# Minibinder mutations against Cryptosporangium peptide deformylase

The target was peptide deformylase from Cryptosporangium, an enzyme that removes the formyl group from newly made proteins. The site was an exposed patch of β-strands and neighboring loops.

Target sequence: MRELGISQVEDDPGLLCPVDGFAYPFDAALAVDTMNQLREAVRRIRQVHTFSKGMGLAAPQIGIARRAAIVFPAGSDEAITLVNPRIVDRSPTMDVPRFEGCLSFFDVRGRVRRPLAITVEHQREDGTVELTTFGGSVGRLVAHEIDHLDGILYSHWLEPGEGLISVEDYRGTGVGWQY

Starting binder: PRLFRMRRDDARAEIEELSDGTYHLVIYYDGRWHPPQTIRGPDPAVPDDQVEIFLFAFRAALREARAR

Modelled complex:
Amino acid sequence: MRELGISQVEDDPGLLCPVDGFAYPFDAALAVDTMNQLREAVRRIRQVHTFSKGMGLAAPQIGIARRAAIVFPAGSDEAITLVNPRIVDRSPTMDVPRFEGCLSFFDVRGRVRRPLAITVEHQREDGTVELTTFGGSVGRLVAHEIDHLDGILYSHWLEPGEGLISVEDYRGTGVGWQY
Amino acid sequence: PRLFRMRRDDARAEIEELSDGTYHLVIYYDGRWHPPQTIRGPDPAVPDDQVEIFLFAFRAALREARAR
């Protein structure tokens, strides 16, 4: 991942820090440029790796300290773009625990419980404010990327009594794990 | 297009599934229709989750409408 321009947790303590939003007045050209850099990084990553369960990327992971992220749901080439995203509500109903991975420490996986749905206030690249409810696997991807903007890694939310497992062990264990 | 309807207290919601798999939620509250909101991610193959997500989105939209 480092060779693809993705900052690694072991190299960059900034990944554990919250990043600032796009400043007022809203700079649409900067937002568009940031989202284009995220799209280009995703294209590079997808040339080397396949993500059957969808994927996402946060701007801090490519060295941009701004509240921006991009999500590609499973089976979709259409991106969800997130500018200045903020989770404003979480469903009391939780999704079942599921394995997550992170491009910034890509050799491990961990089981994480998240709300079944979240409501997110965010902006388009032109600064228009929207309110979107994300549920299921899409909600999980979106929450994962928004956490990056707050300096939070998925390993913070591990199931009680569970640890990280190697990607090799994860791929070898079909039985007893849910995907 | 598939349409879902729900009621809660003095409000009602209509949720329309769009061709790209996203959903538009509109609510009628306090004598008017409020601006639509987007829902993404409900899986029709998991109808219990879909319903729960719709109910959550309706509660969130109603909270927003009451704050105005």

All structures and binding outcomes here were computed predictions, with nothing measured.

The 68-residue binder paired its fourth strand with the target's Thr133 and Gly135, and laid its helix across Asp89 to Thr93 and Leu116 to Thr119. Below, residues numbered above 68 belong to the target and the rest to the binder. Each variant was compared with the parent sequence, the best design up to that point.

## His40, Thr53 and Leu56

This variant had histidine in place of Arg40, threonine in place of Ile53 and leucine in place of Phe56. Arg40 had touched Ile80 and Phe134, Ile53 had rested on Leu116, Ala117 and Gly135, and Phe56 had spanned the surface from Asp89 to Thr133. Predicted affinity fell. His40 kept arginine's contacts, but Thr53 lost Leu116 and Leu56 lost Thr119, suggesting that the smaller side chains covered too little.

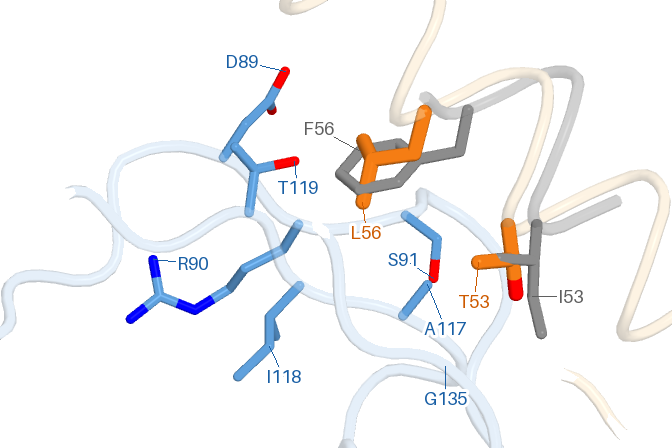
Leucine in place of Phe56 and threonine in place of Ile53 near Ala117 and Thr119, with old side chains gray, new ones orange and target residues blue. Here and below, any dashes link polar atoms that lie close in one sampled model; only those that persist from model to model count as bonds in the text.

## Leu40, Tyr56 and Asn57

Leucine went in place of Arg40, tyrosine in place of Phe56 and asparagine in place of Ala57, which, like Phe56, had lain against Thr133. The variant was expected to be a far weaker binder. No reliable complex emerged, possibly because the added polar groups crowded the helix face.

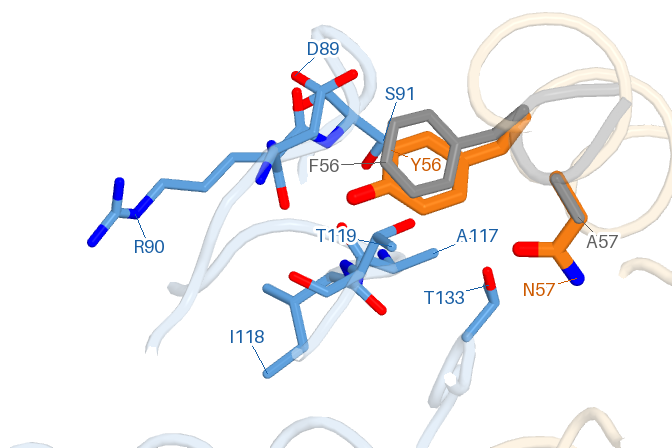
Tyrosine in place of Phe56 and asparagine in place of Ala57, overlaid on the parent's pose near Thr119 and Thr133.

## Ile40, Glu49 and Ala64

The mutations were isoleucine in place of Arg40, glutamate in place of Asp49 and alanine in place of Glu64. Arg40 had contacted Ile80 and Phe134, Asp49 had touched Leu116 near Asp95, and Glu64 had grazed Leu131. Predicted affinity rose, and this became the parent sequence. Ile40 added Thr132 and kept the backbone hydrogen bonds, while Ala60 reached Asp89 and Asp20 no longer lay near the like-charged Glu78. A branched, nonpolar residue plausibly suited the strand beside Phe134, though its contribution was not isolated.

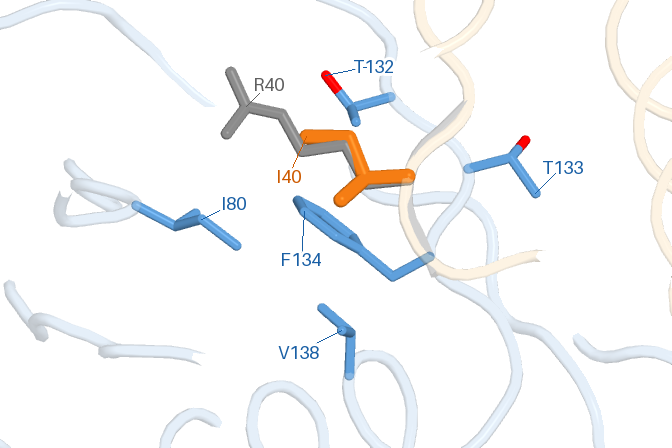
Isoleucine in place of Arg40 beside Ile80, Thr132 and Phe134.

## Leu4, Ser37 and Asn45

Here leucine stood in place of Phe4, serine in place of Gln37 and asparagine in place of Ala45. Only Gln37 had steadily touched the target, at Leu131. The variant scored far below its parent. Ser37 merely brushed Leu131, Ile39 left Thr133 and Asp20 approached Glu78 again, although Thr38 gained a backbone hydrogen bond to Leu131. These shifts hardly explained so large a drop.

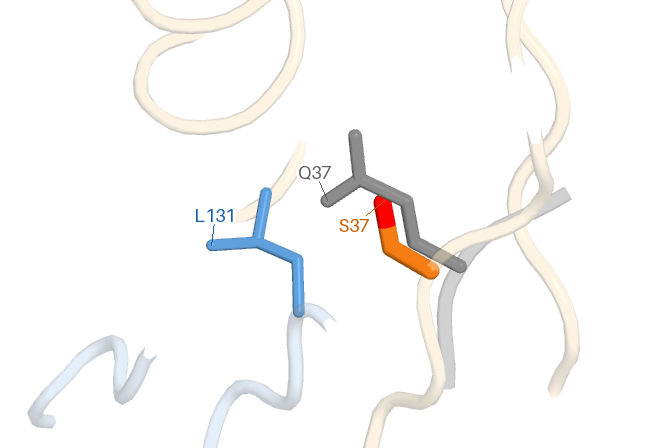
Serine in place of Gln37 next to Leu131.

## Glu24, Ser37 and Pro48

Serine in place of Gln37, Leu131's neighbor, came with glutamate in place of His24 and proline in place of Asp48, both outside the interface. Predicted affinity decreased sharply, and the binder's placement was uncertain. The mutations away from the site may have disturbed its fold.

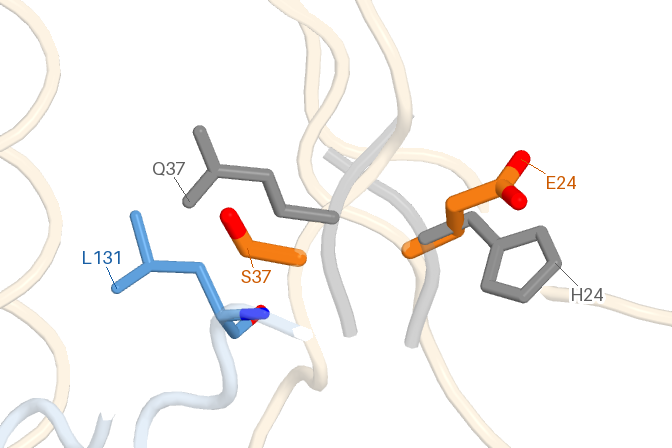
Serine in place of Gln37 and glutamate in place of His24, overlaid on the parent's pose with Leu131.

## Thr40, Ser53 and Thr57

This variant carried threonine in place of Ile40, serine in place of Ile53 and threonine in place of Ala57. The old residues had met Phe134, Leu116 and Thr133, respectively. The combination was predicted to weaken binding greatly and gave no dependable pose. Putting hydroxyls at these nonpolar contacts probably cost packing.

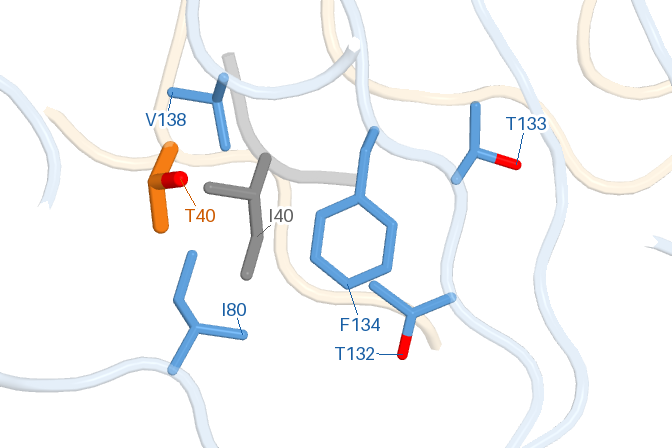
Threonine in place of Ile40, overlaid on the parent's pose near Ile80 and Phe134.

## Ser37, Tyr40 and Val49

Serine went in place of Gln37 by Leu131, tyrosine in place of Ile40 by Phe134, and valine in place of Glu49 by Leu116 and Asp95. Predicted affinity fell. Tyr40 additionally reached Val138 and Val49 removed the like-charge pairing, so the contacts offered no explanation.

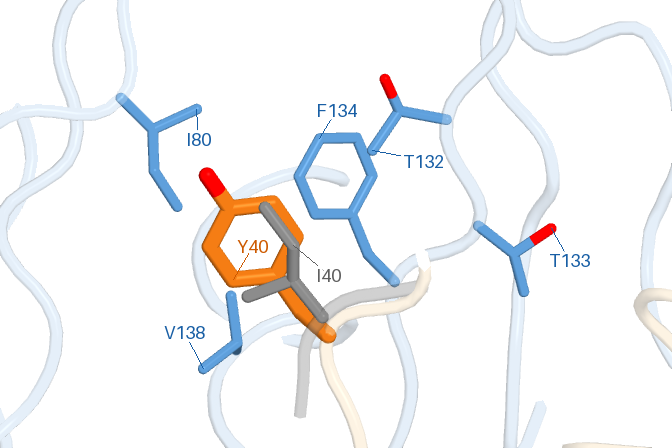
Tyrosine in place of Ile40 among Ile80, Phe134 and Val138.

## Phe49, Lys53 and Val63

The helix received phenylalanine in place of Glu49, lysine in place of Ile53 and valine in place of Arg63. Glu49 and Ile53 had flanked Leu116, and Arg63 had formed a salt bridge with Asp89. A much weaker binder was expected, with no trustworthy pose. Burying lysine's charge and giving up the bridge were both plausible causes.

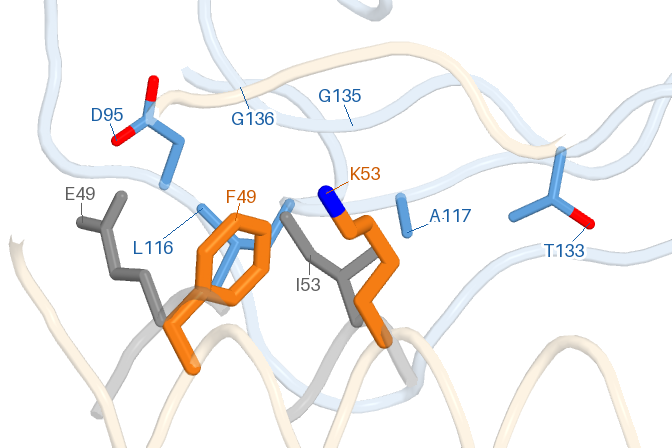
Lysine in place of Ile53 and phenylalanine in place of Glu49 near Asp95, Leu116 and Ala117.

## Asn39, Ala49 and Trp60

Asparagine in place of Ile39 accompanied alanine in place of Glu49 and tryptophan in place of Ala60. Ile39 had touched Thr133, Glu49 Leu116, and Ala60 Asp89 and Thr119. The variant scored far below the parent and could not be placed reliably. Tryptophan may have been too bulky for the gap that alanine occupied.

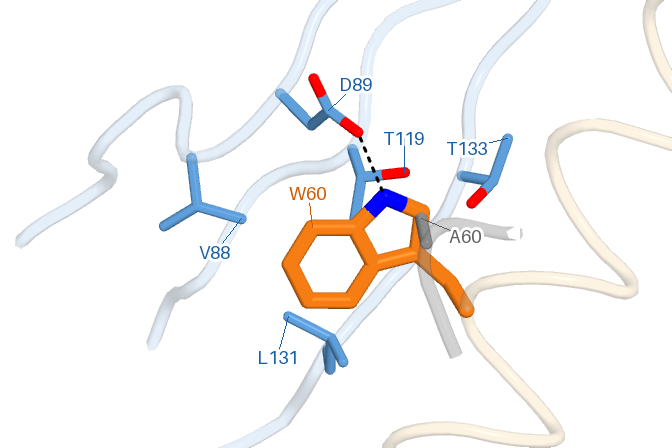
Tryptophan in place of Ala60 near Asp89 and Thr119.

## Arg24, Arg40 and Arg49

Arginine went in place of His24, Ile40 and Glu49. His24 had lacked steady contacts, Ile40 had met Ile80, Thr132 and Phe134, and Glu49 had sat near Leu116 and Asp95. Predicted affinity decreased. Arg49 formed no salt bridge with Asp95, and Arg40 lost Thr132, consistent with isoleucine fitting better there.

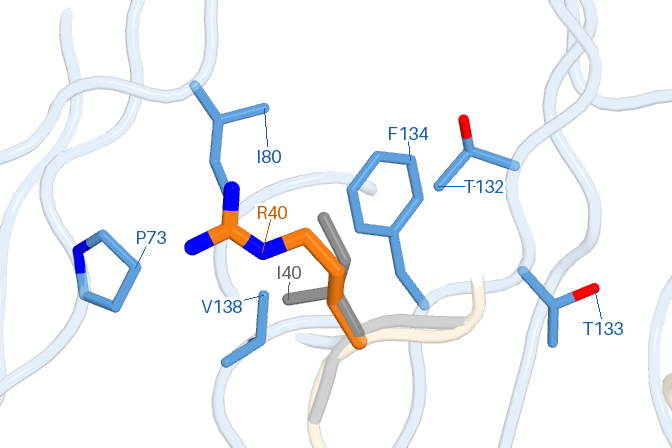
Arginine in place of Ile40 beside Ile80, Thr132 and Phe134.

## Val39, Ala49 and Val53

This variant had valine in place of Ile39, which had touched Thr133, plus alanine in place of Glu49 and valine in place of Ile53, both beside Leu116. It was predicted to weaken binding. The smaller residues kept their packing partners, but Gln37 lost Leu131 and Ala60 lost Asp89 and Thr119, perhaps because the binder shifted.

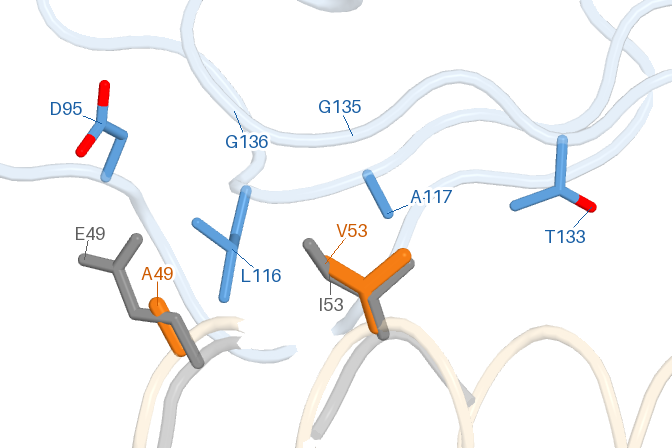
Valine in place of Ile53 and alanine in place of Glu49 around Leu116.

## Thr37, Ile51 and Lys63

The mutations were threonine in place of Gln37 by Leu131, isoleucine in place of Val51 outside the interface, and lysine in place of Arg63, Asp89's partner. Predicted affinity was essentially unchanged, and the parent was retained. Thr37 still touched Leu131 and Lys63 kept the salt bridge, suggesting that either positive side chain could serve.

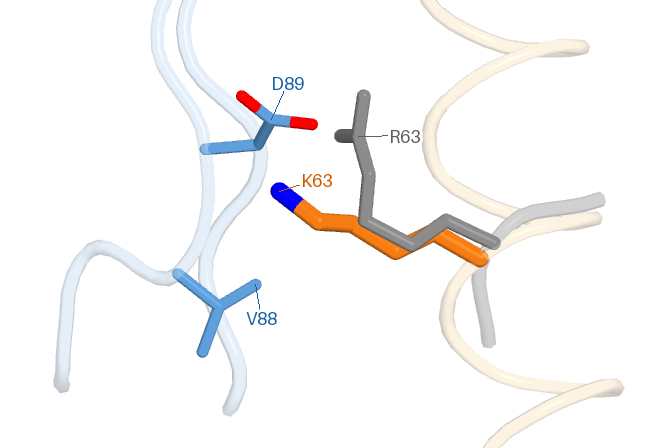
Lysine in place of Arg63 near Val88 and Asp89.

## Arg37, Arg57 and Arg60

Arginine stood in place of Gln37, Ala57 and Ala60, which had contacted Leu131, Thr133 and Thr119, respectively. Predicted affinity fell steeply, leaving no credible pose. Long, charged side chains probably could not fit where the alanines had brought the helix close.

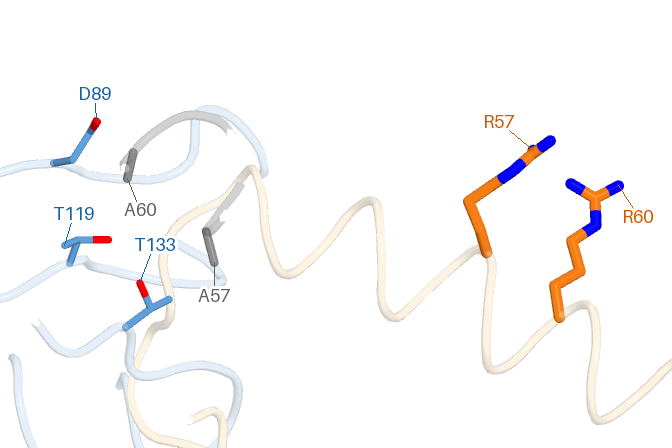
Arginine in place of Ala57 and Ala60, overlaid on the parent's pose near Asp89, Thr119 and Thr133.

## Leu37, Met53 and Met56

Leucine in place of Gln37 joined methionine in place of both Ile53 and Phe56. The old residues had covered Leu131, Leu116 and the surface around Thr119, respectively. The variant was expected to be a weaker binder. Met53 traded Leu116 for Thr133 and Phe134, while Met56 lost Thr119 and Thr133. Despite new hydrogen bonds elsewhere, flexible methionine seemed a poor substitute for the original shapes.

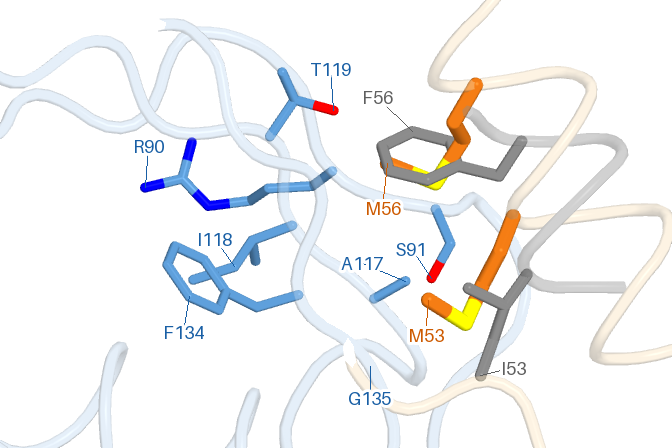
Methionine in place of Phe56 and Ile53 near Ala117, Thr119 and Phe134.

## Ser37, Glu55 and Ile65

This variant carried serine in place of Gln37, glutamate in place of Leu55 and isoleucine in place of Ala65. Only Gln37 had steadily touched the target, at Leu131. Predicted affinity increased, making this the parent sequence. Ser37 kept that contact, Thr38 gained a backbone hydrogen bond to Leu131, and Ile39 left Thr133. Both the serine and that bond had appeared in lower-scoring variants, so the helix mutations may have helped indirectly.

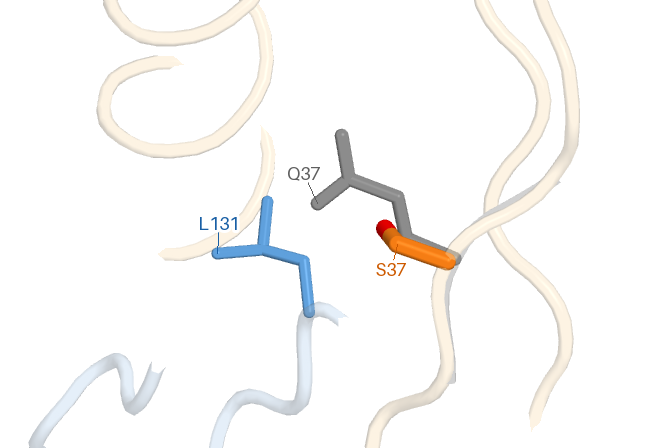
Serine in place of Gln37 beside Leu131.

## Trp41, Phe49 and Val53

Tryptophan went in place of Gly41, phenylalanine in place of Glu49 and valine in place of Ile53. Gly41 had skimmed Gly135 and Val138, while the others had touched Leu116. The variant scored below its parent. Trp41 reached Leu116, Gly135 and Gly136, but Val53 lost Gly135 and Glu52 lost Leu116, suggesting that the added bulk displaced existing packing.

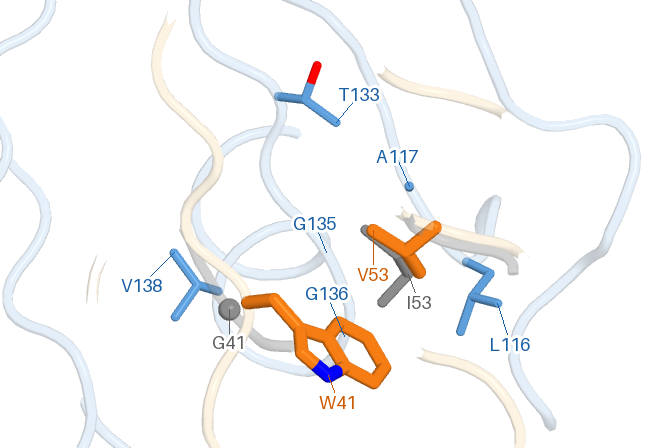
Valine in place of Ile53 and tryptophan in place of Gly41 near Leu116, Gly135 and Gly136.

## The resulting design

The best design carried Ser37, Ile40, Glu49, Glu55, Ala64 and Ile65. It scored above the starting binder, and its interface was modeled with confidence.

Final sequence: PRLFRMRRDDARAEIEELSDGTYHLVIYYDGRWHPPSTIIGPDPAVPDEQVEIFEFAFRAALRAIRAR

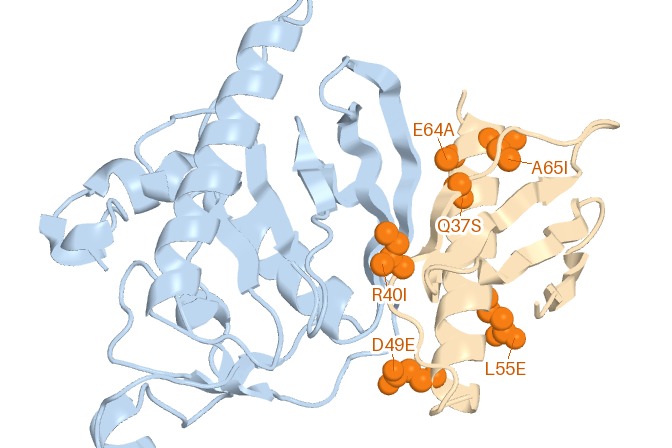
The final complex, with the target pale blue, the binder pale orange and mutated side chains as orange spheres.

## What the predictions favored

Because mutations came in groups, these preferences were inferences. The predictions favored a binder strand whose backbone paired with the target's Leu131, Thr133 and Gly135 through positions 38 and 40, with isoleucine at 40 against Thr132 and Phe134.

On the helix, they favored isoleucine at 53 against Leu116 and Ala117, phenylalanine at 56 across the neighboring strands, and small alanines at 57 and 60. Glu52 supplied a hydrogen bond to Thr93, and arginine or lysine at 63 paired with Asp89.

The changes to avoid were replacing Ile53 or Phe56 and putting larger or polar residues at 57 or 60. No variant that removed the negative charge at 49 raised predicted affinity, despite the nearby Asp95, and extra aromatic contacts at 40 or 41 brought no predicted gain.